# Substitutions in a nanobody designed against a Microbacteriaceae toxin

The surface that this nanobody (VHH) covers on its target, a toxin from Microbacteriaceae, comprises stretches of β-strand, the adjoining loops and part of the C-terminal helix. All structures and binding effects here are computed rather than measured, and they may be mistaken.

Target sequence: MRTRWTDSADKHGIDHADTLHAIAHRRAFIAAYDPARVEGKPPADLFVGPTVDGTQMLEVLVHRYIPDAVEIFHVMELRSSTIERARKIIEQRRKEQE

Starting binder sequence: EVQLVESGGGLVQPGGSLRLSCAASGRISKYQPMGWYRQAPGKGRELVAGILGGGTYTGYADSVKGRFTISRDNAKNTLYLQMNSLRPEDTAVYYCAFERPFYLDLLRGDFDYWGQGTLVTVSS

Modelled complex:
Amino acid sequence: MRTRWTDSADKHGIDHADTLHAIAHRRAFIAAYDPARVEGKPPADLFVGPTVDGTQMLEVLVHRYIPDAVEIFHVMELRSSTIERARKIIEQRRKEQE
Amino acid sequence: EVQLVESGGGLVQPGGSLRLSCAASGRISKYQPMGWYRQAPGKGRELVAGILGGGTYTGYADSVKGRFTISRDNAKNTLYLQMNSLRPEDTAVYYCAFERPFYLDLLRGDFDYWGQGTLVTVSS
Repeated sequence: MRTRWTDSADKHGIDHADTLHAIAHRRAFIAAYDPARVEGKPPADLFVGPTVDGTQMLEVLVHRYIPDAVEIFHVMELRSSTIERARKIIEQRRKEQE
Repeated sequence: EVQLVESGGGLVQPGGSLRLSCAASGRISKYQPMGWYRQAPGKGRELVAGILGGGTYTGYADSVKGRFTISRDNAKNTLYLQMNSLRPEDTAVYYCAFERPFYLDLLRGDFDYWGQGTLVTVSS
């Protein structure tokens, strides 16, 4: 697995080790949290998980490039607005399946 | 819950083609991440093709690019792998796998669904 970090991923000063830990020990996940609008580009996936010491929960946005690369472009301490948006996305997708 | 059944494996000569199918028996999300893995004897399991974003993105391992094509048929809840120009090194058990498309839950559990595998043998 190869990891790339954009400048925007570093904007909030989150250690890369904490970000990787949050992805690996994620407690929430949404595939295509932000769907791609351009063919051939991966969507943005949301991961929510703890820092290494467990003192913070992080929100992480990534693009996955199959089979072996990840681009991390957003990392910060989890916001309640992100939880609220995640819940709305899940509710809407359940309705679309009915 | 989703149950997965692979089919389409078999014995084929080098240069031949096979089409693998993976039928899902449960509900599938539009944005379900899905992929094909393979495992050759004595080797680890490797991801050879994946489909994300409901079909807008596909990706391939370098060893199969240009020869394999992943696709999905949403009406049939089926994932396909078209394998062309097959080589002896493609000999493996092929597995389909689906990721859960979302969760907001603290509970532990299996978040990936796997099929039983289908054997592909490429031999003269």

Residues are numbered sequentially along each chain, without an antibody numbering scheme. At the outset, binder CDR3 runs along target residues 26–31 and reaches the helix, CDR2 and framework Leu47 cover the region around target Pro43 and Ile66, and CDR1 lies near target Ala32 and Arg93. Every substitution is in the binder. Each mutant is built on, and compared with, the running best, initially the starting design.

## p.Gly59Pro/p.Phe102Leu

With p.Gly59Pro/p.Phe102Leu, the binder is predicted to grip the target far less well. Beforehand, CDR2 Gly59 grazes target Ile66, and CDR3 Phe102 rests against target Ile30, Ile90 and Arg94. The mutant cannot be placed reliably on the target, so its contacts are unknown. Proline may strain the backbone, or leucine may fit poorly, but the effects cannot be separated. Neither substitution is kept.

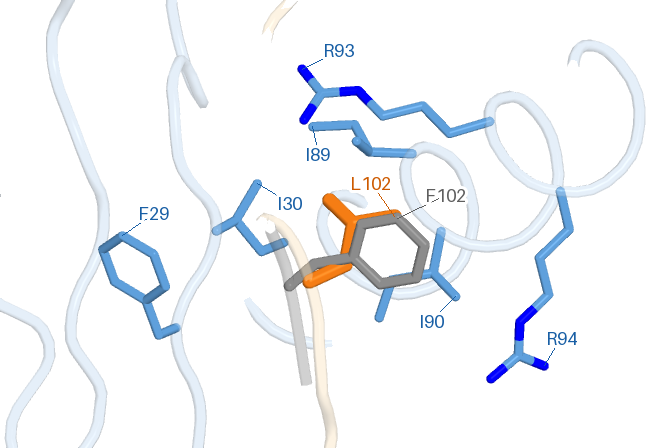
The p.Phe102Leu site, with the old side chain in gray, the new one in orange and target residues, including Ile30, Ile90 and Arg94, in blue. Here and below, any dashes link polar atoms that lie close in one sampled model; the text counts only contacts that most of the models share.

## p.Lys30Arg

With p.Lys30Arg introduced, predicted affinity rises. CDR1 Lys30 only brushes target Gln97, whereas arginine forms a salt bridge with Glu96 on the target helix. The charge is unchanged, so the gain probably reflects the reach and hydrogen-bonding geometry of the guanidinium group. This mutant becomes the running best.

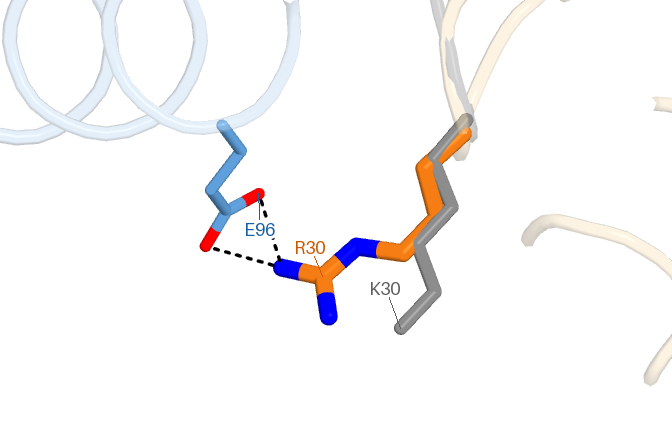
The p.Lys30Arg substitution with target Glu96.

## p.Pro33Arg

Predicted affinity after p.Pro33Arg is reduced. CDR1 Pro33 sits against target Ala31. Arginine instead forms a salt bridge with target Asp45 and a hydrogen bond to the backbone of target Arg64, but presses against that residue's like charge. Binder Leu47 and Leu52 also lose target Ile66, and binder Tyr31 loses target Pro35. Repulsion and disturbed packing plausibly outweigh the new bonds, and Pro33 stays.

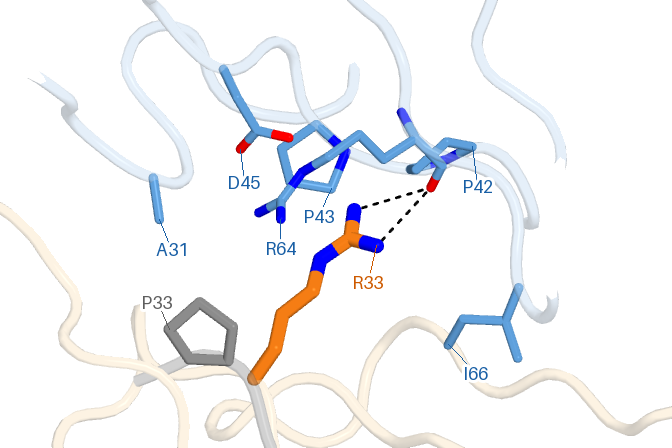
The p.Pro33Arg substitution with target Ala31, Asp45, Arg64 and Ile66.

## p.Leu52Ile

Following p.Leu52Ile, modelled binding is greatly reduced. CDR2 Leu52 nestles among target Pro43, Arg64 and Ile66, and isoleucine no longer reaches Arg64. Hydrogen bonds from binder Thr56 and Tyr57 to the backbone of target Gly40 and Ile66, respectively, disappear, as does the contact of binder Tyr31 with target Pro35. Since the two residues are isomers, shape rather than hydrophobicity seems responsible. Leucine is retained.

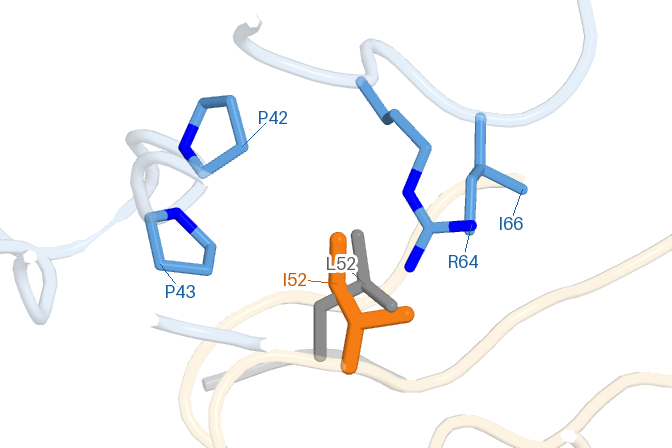
The p.Leu52Ile substitution with target Pro43, Arg64 and Ile66.

## p.Ile28Tyr/p.Tyr31Thr

The predicted annotation for p.Ile28Tyr/p.Tyr31Thr is affinity-reducing. CDR1 position 28 skims target Gln97 with either side chain. Binder Tyr31 lies against target Ala32, Pro35 and Arg93, whereas threonine only grazes Arg93. The binder's Arg30 loses its salt bridge to target Glu96, and CDR3 contacts rearrange. Removing the ring is a plausible cause, although this pair does not isolate it. Both substitutions are dropped.

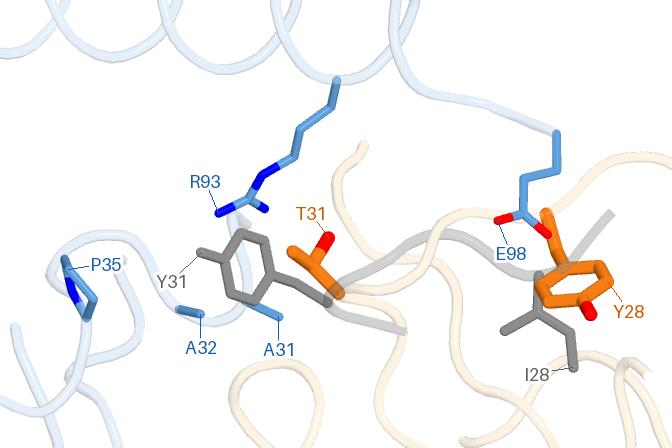
The p.Ile28Tyr/p.Tyr31Thr substitutions with target Ala32, Pro35, Arg93 and Glu98.

## p.Gly55Asn

With p.Gly55Asn, the binder is expected to hold the target less well. Neither residue at this CDR2 position touches the target consistently, so contacts do not explain the result. The loop may need a backbone conformation that glycine adopts more easily. Gly55 stays.

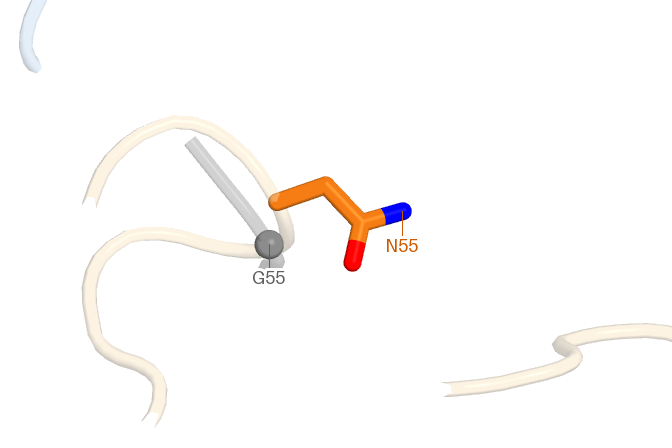
The p.Gly55Asn substitution, with no target residue near enough to draw.

## p.Phe102Ile

With p.Phe102Ile introduced, computed affinity rises. CDR3 Phe102 contacts target Ile30, Ile90, Arg93 and Arg94, of which isoleucine keeps Ile90 and Arg93. Binder Asp105 now lies against target Arg27 and pairs with its backbone, and binder Tyr57 gains target Gly40. Meanwhile, binder Tyr31 leaves target Ala32 and Pro35, and binder Thr56 loses its backbone bond to Gly40. The compact, β-branched side chain may let CDR3 settle better along the target strand. This mutant becomes the running best.

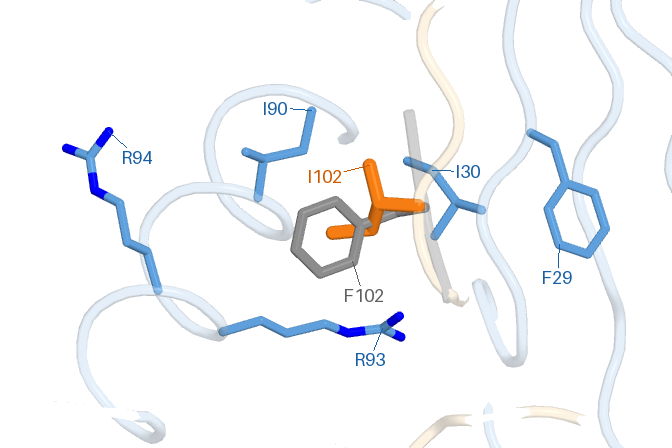
The p.Phe102Ile substitution with target Ile30, Ile90, Arg93 and Arg94.

## p.Asp105Glu/p.Leu107Glu

Predicted affinity after p.Asp105Glu/p.Leu107Glu is improved. In CDR3, the longer Glu105 preserves the aspartate's packing and backbone bond with target Arg27 and adds a salt bridge to it. Binder Leu107 has no persistent partner, whereas Glu107 forms a salt bridge with target Arg94. Both acids complement basic target residues, though their separate contributions are unknown. The pair enters the running best.

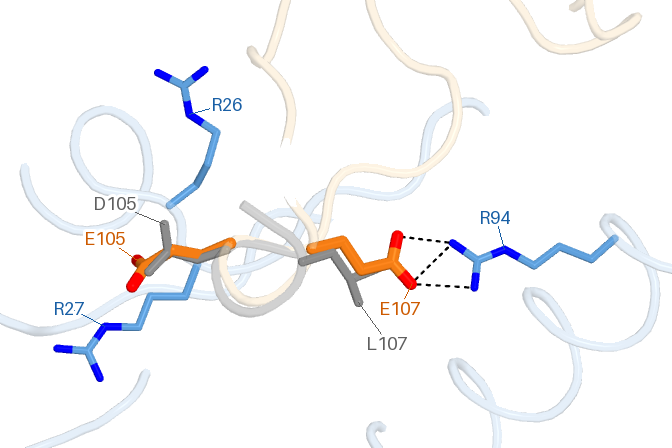
The p.Asp105Glu/p.Leu107Glu substitutions with target Arg26, Arg27 and Arg94.

## p.Pro33Ile

Following p.Pro33Ile, predicted binding is reduced. Isoleucine keeps the proline's contact with target Ala31 and extends to target Phe29, but binder Tyr103 loses its own packing against Phe29. As with arginine, a larger residue here appears to unsettle other contacts, and proline's backbone rigidity may also matter. Pro33 is retained.

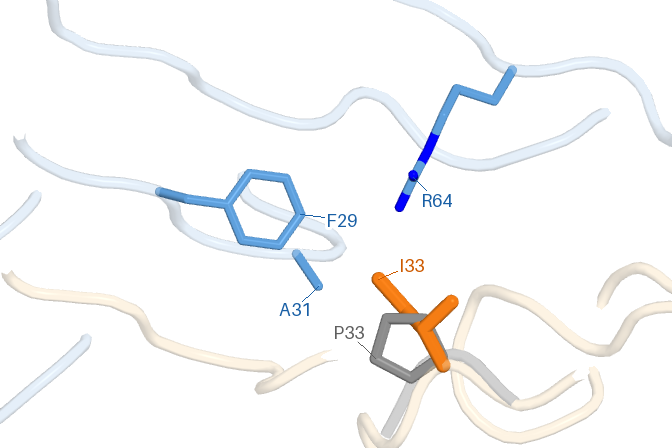
The p.Pro33Ile substitution with target Phe29, Ala31 and Arg64.

## p.Ile28Val/p.Glu107Lys

For p.Ile28Val/p.Glu107Lys, the computed annotation is strongly affinity-reducing. Binder position 28 remains marginal beside target Gln97, while Lys107 gives up the salt bridge to target Arg94 and finds no lasting partner. Binder Tyr103 gains target Arg27 and Ala28, but binder Leu104 loses Ala28 and binder Phe111 loses target Arg26 and Phe29. Charge reversal near an arginine is the likelier cause, though it is not tested alone. Neither substitution is kept.

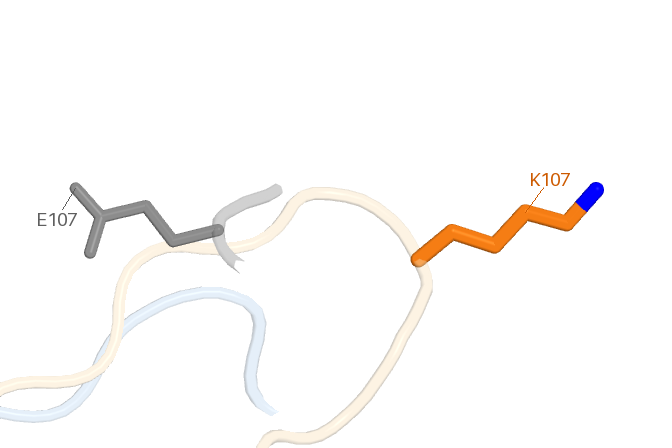
The p.Glu107Lys site, with the old binder superimposed on the new pose and no target residue near enough to draw.

## p.Ile51Thr

With p.Ile51Thr, the binder is predicted to grip the target about as well as before. Both side chains at this CDR2 position make only glancing contact with target Ile66, which probably explains why a smaller, polar residue is tolerated. The running best keeps Ile51.

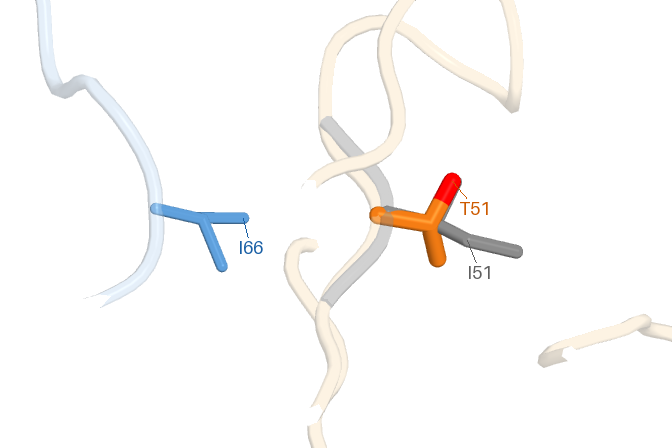
The p.Ile51Thr substitution with target Ile66.

## p.Gly50Leu/p.Glu105Leu

With p.Gly50Leu/p.Glu105Leu introduced, modelled affinity falls sharply. CDR2 position 50 trades a faint contact with target Ile66 for one with target Arg64, and framework Leu47 loses Ile66. Binder Leu105 keeps the packing and backbone bond with target Arg27 but cannot form the salt bridge. Crowding at position 50, the lost charge or both could be responsible. The pair is discarded.

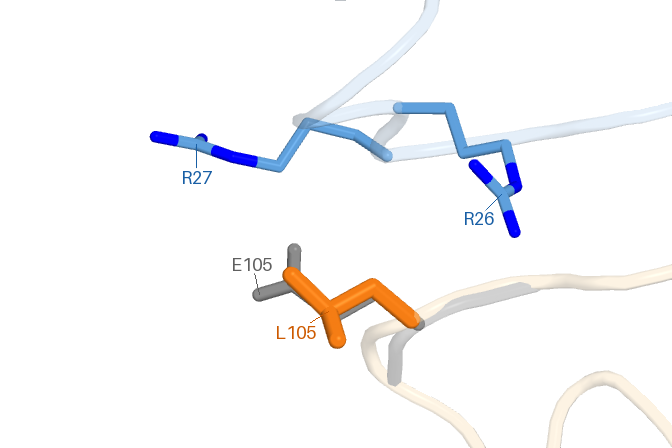
The p.Glu105Leu substitution with target Arg26 and Arg27.

## p.Tyr31Asn

Predicted affinity after p.Tyr31Asn is reduced. In the running best, binder Tyr31 leans on target Arg93. Asparagine keeps that contact and adds target Ala32, so the contacts alone do not account for the decline. An aromatic ring may offer the arginine a broader face than a small polar group can. Tyr31 stays.

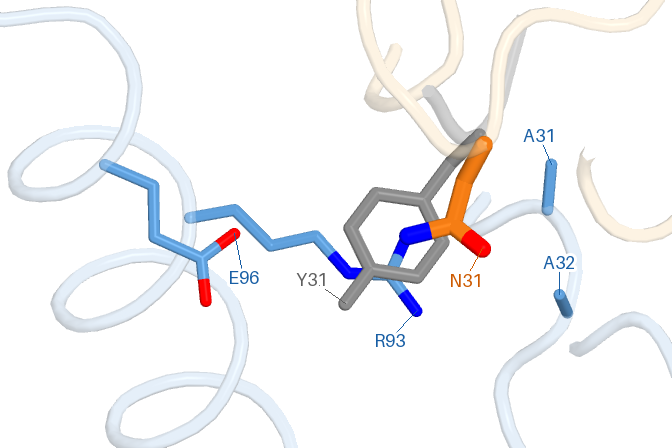
The p.Tyr31Asn substitution with target Ala32, Arg93 and Glu96.

## p.Arg27Phe/p.Ser29Arg

Following p.Arg27Phe/p.Ser29Arg, computed binding is essentially unaltered. The binder's Arg27, in CDR1, donates a hydrogen bond to the backbone of target Gln97, which phenylalanine cannot replace. Binder Arg29, however, lies against Gln97, which serine only skims. Binder Tyr31 also regains target Ala32, and binder Ala61 meets target Pro67. The changes may cancel, or this edge may contribute little. The running best is unchanged.

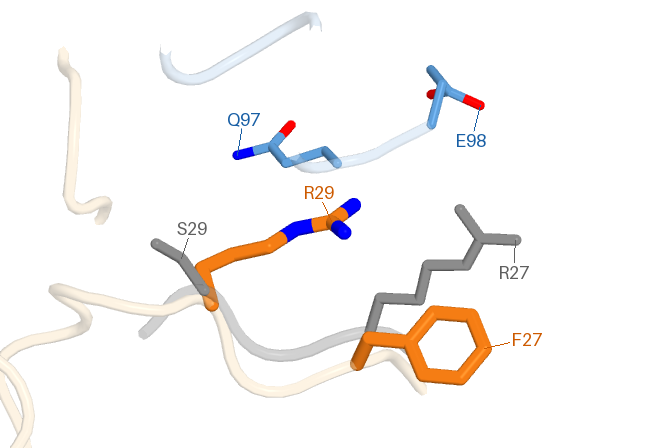
The p.Arg27Phe/p.Ser29Arg substitutions with target Gln97 and Glu98.

## p.Leu52Arg

The predicted annotation for p.Leu52Arg is affinity-reducing. Arginine keeps the leucine's contact with target Pro43, loses the packing against target Arg64 and Ile66, and brings positive charge close to Arg64. A new contact between binder Ala61 and target Pro67 apparently does not compensate. Together with the isoleucine result, this suggests that the site needs both leucine's shape and its nonpolar character. Leu52 is retained.

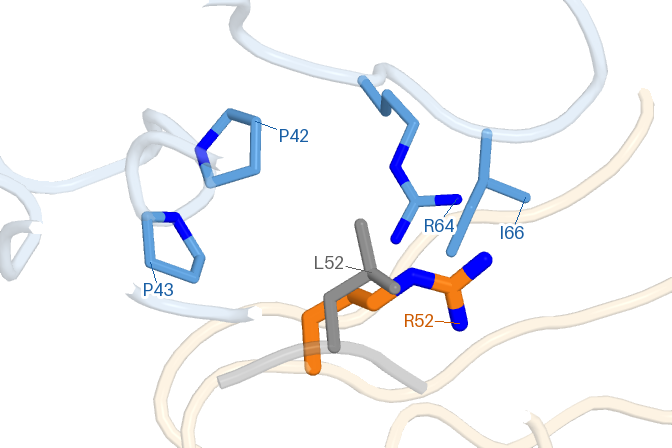
The p.Leu52Arg substitution with target Pro43, Arg64 and Ile66.

## p.Pro33Met/p.Glu107Tyr

With p.Pro33Met/p.Glu107Tyr, the binder is expected to hold the target much less well. Binder Met33 contacts target Ile66 in place of Ala31. Binder Tyr107 lacks the salt bridge to target Arg94 and has no stable partner, and binder Leu104 loses target Ala28. Earlier mutants make either substitution a plausible contributor, and neither is carried forward.

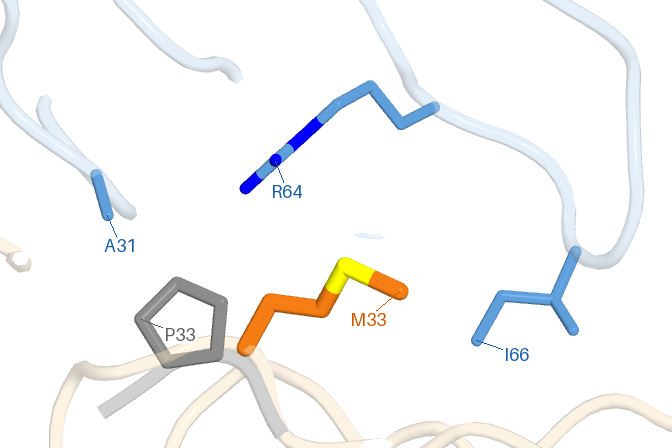
The p.Pro33Met substitution with target Ala31, Arg64 and Ile66.

## p.Tyr31Phe

With p.Tyr31Phe introduced, predicted affinity holds about steady. Phenylalanine keeps the tyrosine's contact with target Arg93 and adds target Ala32 and Pro35, without evident benefit. Set beside the threonine and asparagine mutants, this suggests that the ring matters and the hydroxyl is dispensable. The running best keeps Tyr31.

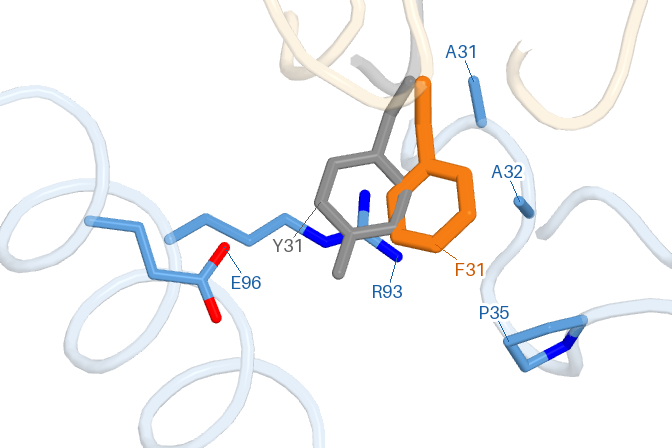
The p.Tyr31Phe substitution with target Ala32, Pro35 and Arg93.

## The final design and what the target favors

The best design overall carries p.Lys30Arg/p.Phe102Ile/p.Asp105Glu/p.Leu107Glu. It is predicted to bind far better than the starting design, and its interface is modelled with confidence.

Final binder sequence: EVQLVESGGGLVQPGGSLRLSCAASGRISRYQPMGWYRQAPGKGRELVAGILGGGTYTGYADSVKGRFTISRDNAKNTLYLQMNSLRPEDTAVYYCAFERPIYLELERGDFDYWGQGTLVTVSS

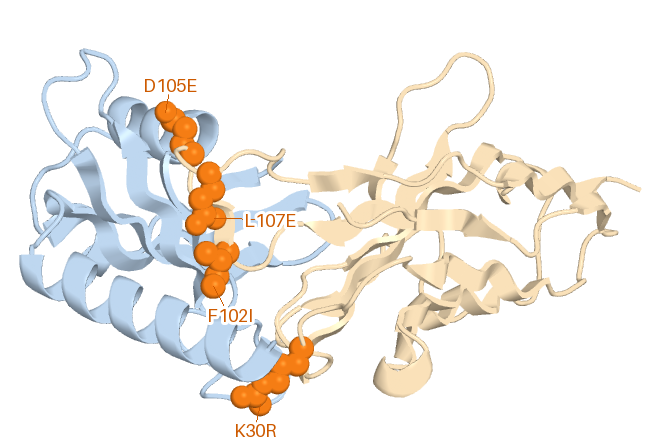
The whole final complex, with the target in pale blue, the binder in pale orange and side chains that differ from the start as orange spheres.

The predictions favor a CDR3 that pairs with the target backbone, through binder Pro101, Tyr103 and Glu105 against target Ala31, Phe29 and Arg27, respectively. Binder Ile102 and Leu104 cover target Ile90, and at position 102 isoleucine is preferred to phenylalanine. Around this core, the favored charges are complementary: binder Glu105 and Glu107, introduced together, face target Arg27 and Arg94, while binder Arg30 meets target Glu96. Binder Glu99 pairs with target Arg64, although no mutant tests it.

Elsewhere, the predictions favor an aromatic ring at binder position 31 against target Arg93, proline at 33, glycine at 55, and leucine at 52, which joins binder Leu47 and Tyr57 around target Ile66. They disfavor positive charge near target Arg64, larger residues at binder position 33 and β-branching at 52. Removing the acid at binder position 105 or 107 also looks unfavorable, though each removal accompanies another substitution. Additional contacts alone do not ensure a predicted gain, particularly when they displace existing packing.